Shaping a minibinder against a RimJ/RimL acetyltransferase

A proline, the second of two in a row, presented its nonpolar ring from a helix flanked by acidic side chains. This site belonged to the target, a RimJ/RimL family protein N-acetyltransferase from Bacteroidota, possibly represented by a single domain. All structures and effects here were computed, and none was confirmed by experiment.

Target sequence: MKLIPISNSLEENSSFLEAQDCPPIIDAMMDYYQKIGYNFPWVGYFAVDENKNPVGTGGFKGVPNNGKIEIAYHTFGMHEGKGIGTAICNELVSIAQNSDPSVLITARTLPVESSSCSILRKNGFTNLGVVIDPEDGEVFEWVIEKPIQP

Starting binder, 93 residues: MKTLEDLLNESKIFIVITKDGEKIRMTSEELKEYIKKESKKEPKLFPSKSKDGKDAYGYFDILNKGSYYQLYAISKNEKGEYILTLQSEGRLY

Predicted starting complex, target first:
């Protein structure tokens, strides 16, 4: 499983336009890039399998701000239950740590127990309780501590 | 590209299939009200191909809250009624 950046250029995203779940995500991400800019590696990604089939998406909500960066990810419906969400989450954490080792990595989920909560726990996130997201209302806030580097 | 308004004007009845496989019959007016109530952004229809060769005419998303979406596959039954089948939902970035 690999993460491929979702480009700011429609031409560069063209190989994904034939995949069922990808066109709405490309549209949303390119709209988002118009608002906040394209700031690699703090961008959206498609997750692809070894045959280059899209199996999910994940990325960063903006750029590091106040020492924090929020991740989001989603496994496409036919690929749920195969550890893909766990793998996407792990890769996003890795990208963030490699790019800005000082950053605190956060995630948000709906405020109910779910497979999304289990994925975050498997990746070392701690549930901080309910917060108000300006876009999504009540959500669980999750955080992973940065490893202390010797 | 066909708009959501164009789609809603093409049929009086829409069949929505939930994640659990339940069928919900909606009139065009009921579906318009559902979308108006739930969507934070203008829903869009996207071209799509079924990978198993079944008819797929496009998708639209409904954003309940900012980054949350629902993606439906759109097909027609033998009576010409549109069937909206929930394919995926979740938070988008």

That proline was the target's Pro24. Every change was made in the binder, and each variant was compared with the working design, which it replaced only if predicted to bind better.

Once p.Lys44Arg was introduced, the binder was predicted to become weaker. Loop residue Lys44 had formed a salt bridge with target Asp27, whereas the variant could not be placed reliably on the target. Arginine kept the positive charge, so the contacts left this loss unexplained.

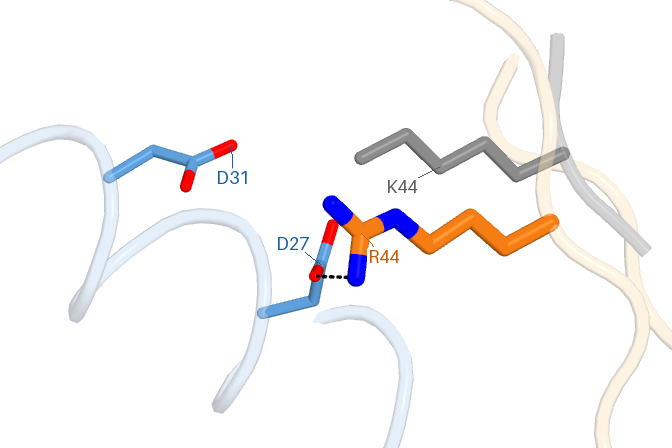
The p.Lys44Arg change near target Asp27 and Asp31, with the old side chain gray, the new one orange and target residues blue. Each close-up shows one of several predicted models, with close polar atoms joined by dashes; the discussion ignores those that don't recur across predictions.

Incorporating p.Lys51Arg was not expected to alter affinity. This loop lysine had no lasting contact, and arginine only grazed target Gln20 and Met78, presumably too lightly to matter.

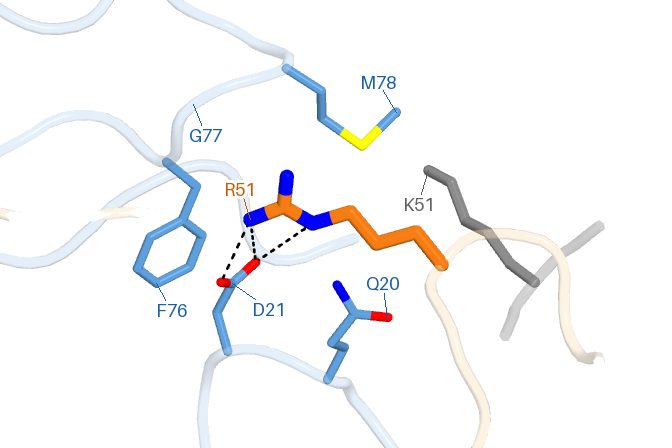
The p.Lys51Arg change with target Gln20, Asp21 and Met78.

The p.Leu71Tyr variant was predicted to bind less strongly. Leu71, on the fourth strand, had rested against target Pro24, and with tyrosine no dependable complex emerged. The larger, rigid ring may have fitted poorly there.

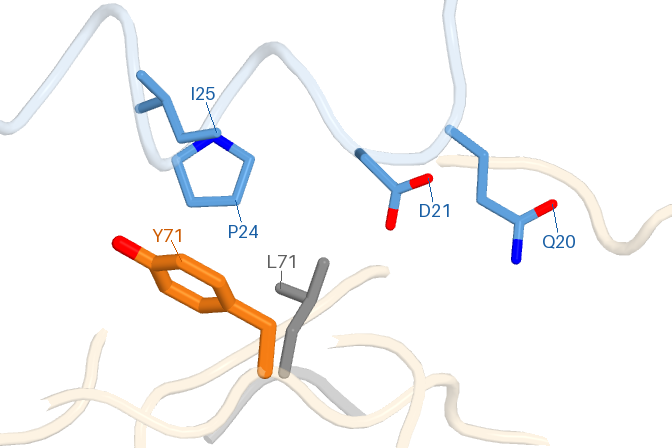
The p.Leu71Tyr change with target Asp21, Pro24 and Ile25.

In our computational screen, p.Tyr69Phe/p.Gln87Arg/p.Ser88Arg was predicted to weaken binding. On the fourth strand, Tyr69 had packed against and hydrogen-bonded to target His74. On the fifth, Gln87 had brushed target Gln20 and Gly77, and Ser88 had hydrogen-bonded to target Asp21. Two hydroxyls disappeared and the binding geometry became uncertain, but no single change could be blamed.

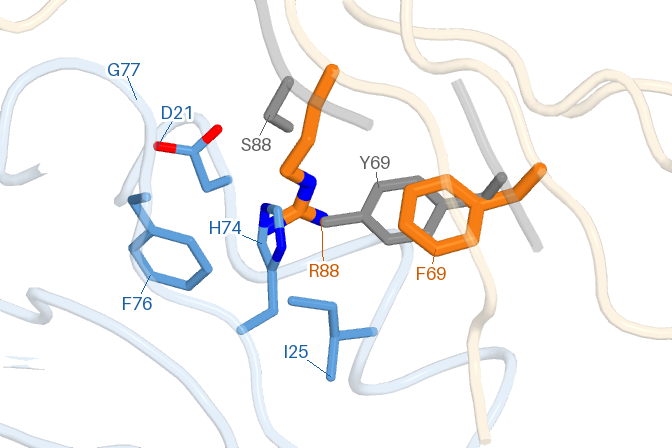
The p.Ser88Arg and p.Tyr69Phe changes with target Asp21, His74 and Phe76.

Introduced into this binder, p.Lys19Tyr/p.Phe46Asn/p.Ser48Thr was a predicted setback for binding. All three lay in loops. Lys19 had paired with target Glu80, Phe46 had covered target Pro23, Pro24 and Asp27, and Ser48 had skimmed target Gln20. The variant found no convincing placement, perhaps because it gave up a charge and an aromatic ring together.

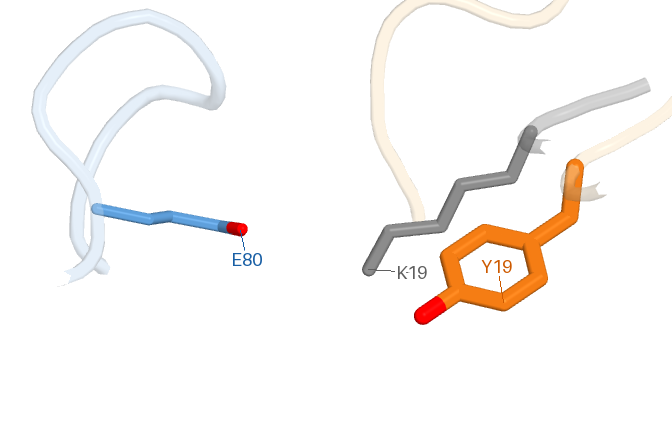
The p.Lys19Tyr change near target Glu80, with the variant laid onto the earlier design's pose.

Once p.Leu71Glu/p.Arg91Lys/p.Leu92Ala was introduced, the modelled binder became weaker. Leu71 had touched target Pro24, and loop residue Leu92 had touched target Ala28. Arg91, on the fifth strand, had formed salt bridges with target Glu70, Asp133 and Asp136, despite the like charge of target Lys61 nearby. No trustworthy arrangement remained. Lost nonpolar surface and the loss of arginine's broad charged group were both plausible causes.

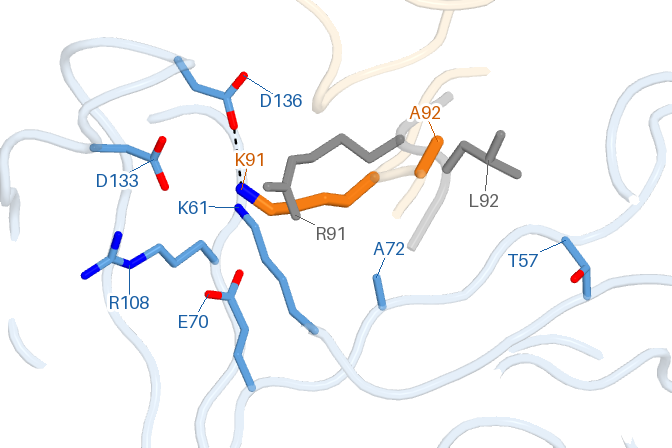
The p.Arg91Lys and p.Leu92Ala changes with target Lys61, Glu70, Asp133 and Asp136.

Incorporating p.Leu71Lys was expected to reduce affinity. Leucine's contact with target Pro24 again gave way to an unresolved complex. Together with the tyrosine and glutamate variants, this suggested a preference for a medium-sized nonpolar side chain beside the proline.

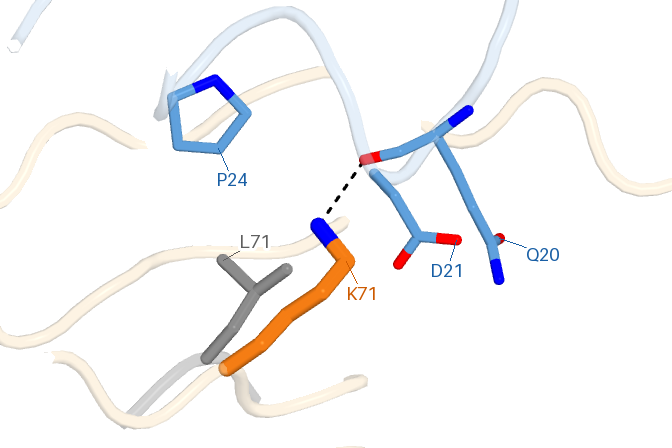
The p.Leu71Lys change with target Gln20, Asp21 and Pro24.

The p.Ser88Thr variant was predicted to bind more strongly. Threonine kept serine's hydrogen bond to target Asp21, added one to the backbone of target Gly77, and packed against target Phe76. Elsewhere, the backbone of binder Arg91 gained a bond to target His74, while binder Lys40 lost its bond to the backbone of target Glu135. Threonine suits strands, and its extra methyl probably added packing without sacrificing the hydroxyl. This variant became the working design.

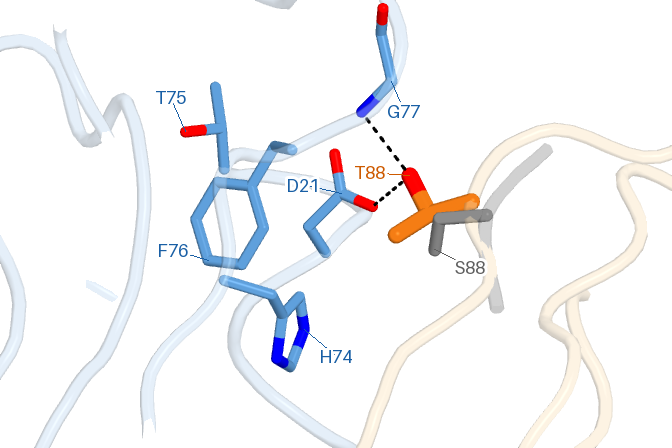
The p.Ser88Thr change with target Asp21, Phe76 and Gly77.

In our computational screen, p.Phe60Arg was predicted to weaken binding sharply. Phe60, on the third strand, had lain against target Pro24, and the arginine variant had no reliable position on the target. Aromatic rings stack well on proline, though this one may also have supported the binder's fold.

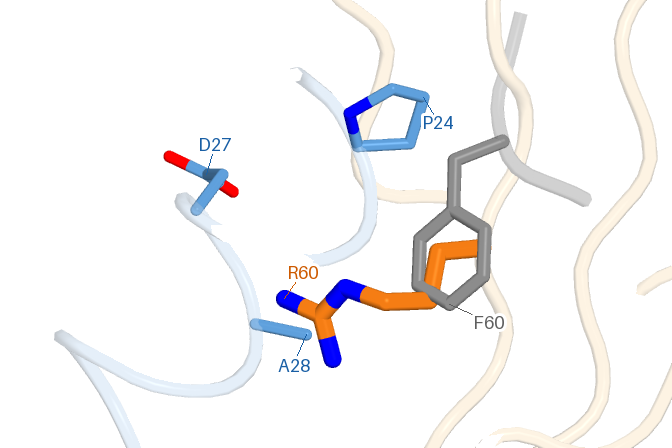
The p.Phe60Arg change near target Pro24, Asp27 and Ala28, with the variant laid onto the earlier design's pose.

Introduced alone, p.Tyr69Phe was a predicted setback for binding. The ring still met target His74, but their hydrogen bond was gone, and binder Tyr93 lost contact with target Gly44. The hydroxyl apparently contributed something the ring could not.

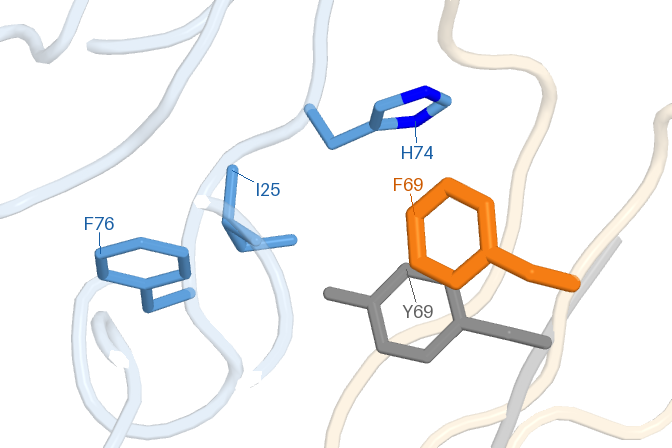
The p.Tyr69Phe change with target Ile25, His74 and Phe76.

Once p.Tyr68Asp was introduced, the binder was predicted to become weaker. Tyr68, on the fourth strand, had packed against target Leu110 and Asp136. Aspartate instead put a negative charge beside Asp136, a likely source of repulsion. Binder Tyr69 lost its hold on target His74, and binder Arg91 its bridge to target Glu70. New packing by binder Leu92 and Tyr93, on target Met29 and Tyr32 respectively, evidently did not compensate.

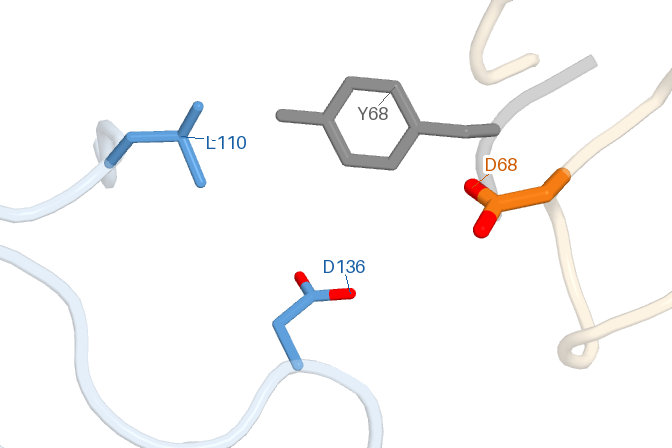
The p.Tyr68Asp change with target Leu110 and Asp136.

Incorporating p.Tyr59Gln was expected to boost affinity. Tyr59, on the third strand, had engaged target Gln20 at the start but had no persistent partner in the working design. Glutamine hydrogen-bonded to the backbone of target Asp21, although the backbone of binder Arg91 lost its bond to target His74. A flexible amide probably reached this loop more easily than a rigid ring. The change was carried forward.

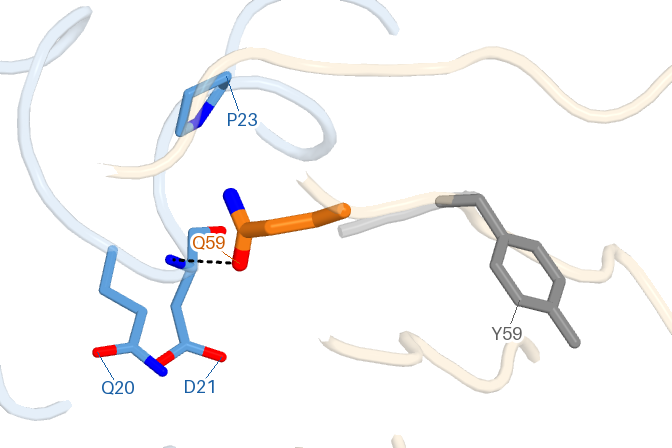
The p.Tyr59Gln change near target Gln20, Asp21 and Pro23, with the old binder laid onto the new pose.

The p.Tyr69Phe variant of this new design was predicted to bind less strongly. Tyrosine had touched target Ile25 and His74 and hydrogen-bonded to the latter, while phenylalanine kept only the His74 packing. Binder Gln59 gained a bond to target Asp21, but binder Gln87 lost one, and binder Lys19 and Tyr68 lost contact with target Glu80 and Asp136 respectively. The hydroxyl may have helped position the wider interface.

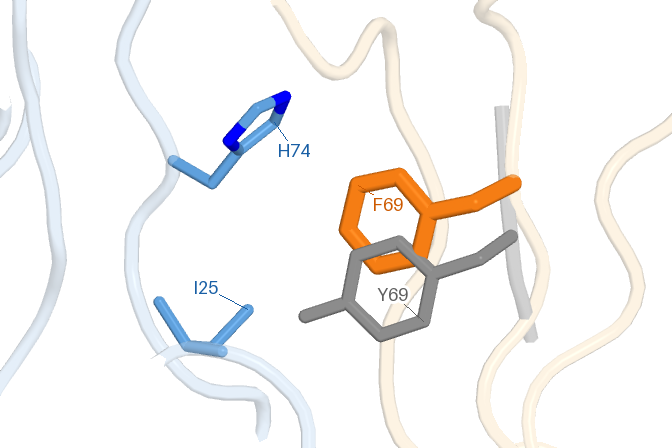
The p.Tyr69Phe change with target Ile25 and His74.

In our computational screen, p.Phe60Met was predicted to weaken binding greatly. Neither residue now touched the target consistently, and the only contact lost was between binder Tyr68 and target Asp136. That hardly explained so large a drop. Since arginine had also fared badly, a structural role for the ring seemed possible.

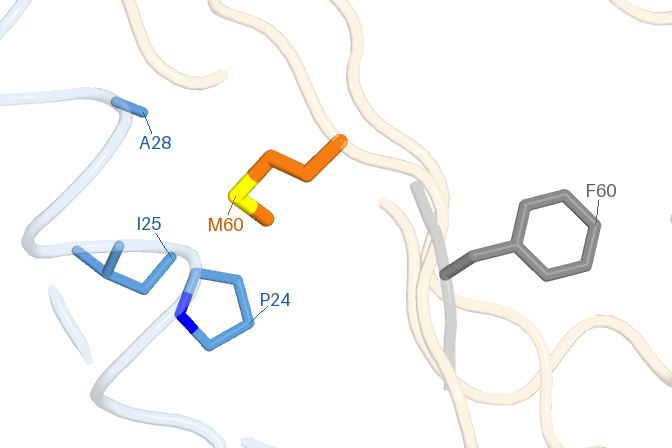
The p.Phe60Met change near target Pro24, Ile25 and Ala28, with the old binder laid onto the new pose.

Introduced into this binder, p.Lys41Arg/p.Ser50Val/p.Gln87Arg was a large predicted improvement for binding. Loop residue Lys41 had sat near the like charge of target Lys35, whereas arginine packed against target Asp27 and Ala28 and formed a salt bridge with Asp27. Loop residue Ser50 had lacked a regular partner, but valine packed against target Gln20 and bonded to it through its own backbone. Gln87 had hydrogen-bonded to target Gln20 and Asp21, and arginine instead made a salt bridge with Asp21 and a backbone-to-backbone bond with target Gly77.

Binder Lys49 and Gln59 also gained bonds to target Gln20, while binder Ser67 and Tyr68 let go of target Asp136 and Leu110 respectively. Better charge pairing plausibly helped, but no change could be credited alone. All three entered the working design.

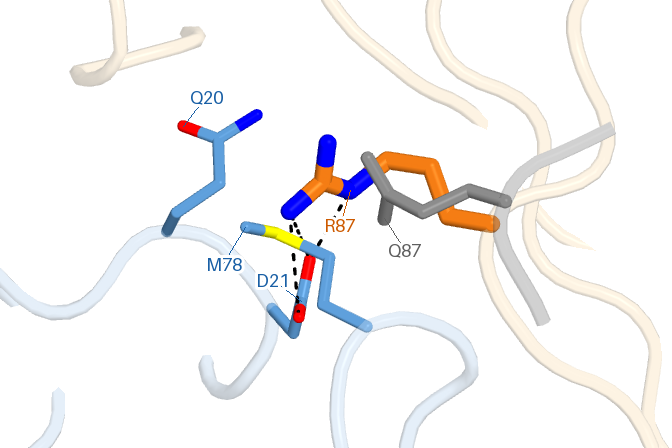
The p.Gln87Arg change with target Gln20, Asp21 and Met78.

Once p.Tyr69Phe was introduced into this design, the modelled binder became neither tighter nor weaker. Tyr69 had by now left target His74 to pack against target Ile25 and hydrogen-bond to its backbone. Phenylalanine lost that bond but touched target Pro24, Ile25 and Ala28, while binder Thr88 lost a bond to the backbone of target Thr75. Broader packing may have offset the losses, so the hydroxyl's value seemed to depend on its surroundings. Tyrosine stayed.

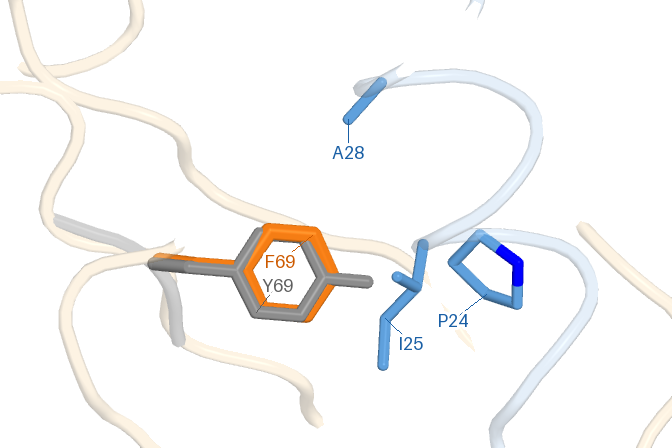
The p.Tyr69Phe change with target Pro24, Ile25 and Ala28.

The best design overall carried p.Lys41Arg/p.Ser50Val/p.Tyr59Gln/p.Gln87Arg/p.Ser88Thr. It had a confidently modelled interface and was predicted to bind far better than the starting binder.

Final sequence: MKTLEDLLNESKIFIVITKDGEKIRMTSEELKEYIKKESKREPKLFPSKVKDGKDAYGQFDILNKGSYYQLYAISKNEKGEYILTLRTEGRLY

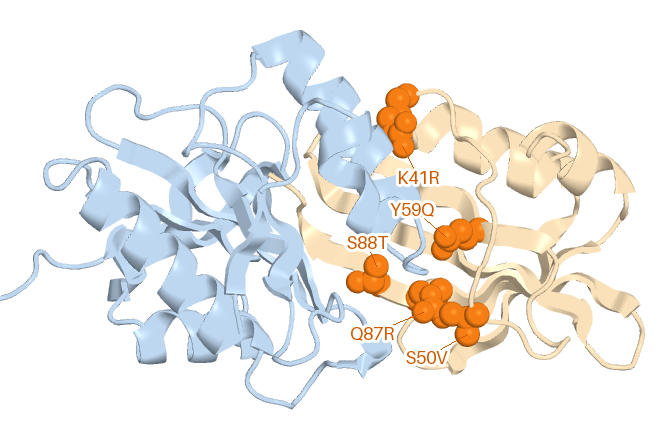
The whole final complex, with the target pale blue, the binder pale orange and the side chains that differ from the start as orange spheres.

The predictions favored nonpolar cover for the target's proline helix, supplied by binder Phe46, Leu71 and Tyr69, with Leu92 and Tyr93 against target Met29. Around this they favored positive side chains facing acids: binder Arg41 and Lys44 at target Asp27, Arg87 at Asp21, Lys49 at Glu18, Lys19 at Glu80 and Arg91 at Glu70. They also favored hydrogen bonding to the target's Gln20 loop, through binder Gln59 and the backbone of Val50, and a small branched hydroxyl side chain at binder position 88 beside target His74 and Phe76.

They disfavored bulky or charged replacements for binder Leu71, an acid at position 68, arginine at 44 and, most strongly, replacing Phe60, even when it had no stable target contact. Removing the hydroxyl of binder Tyr69 was at best neutral.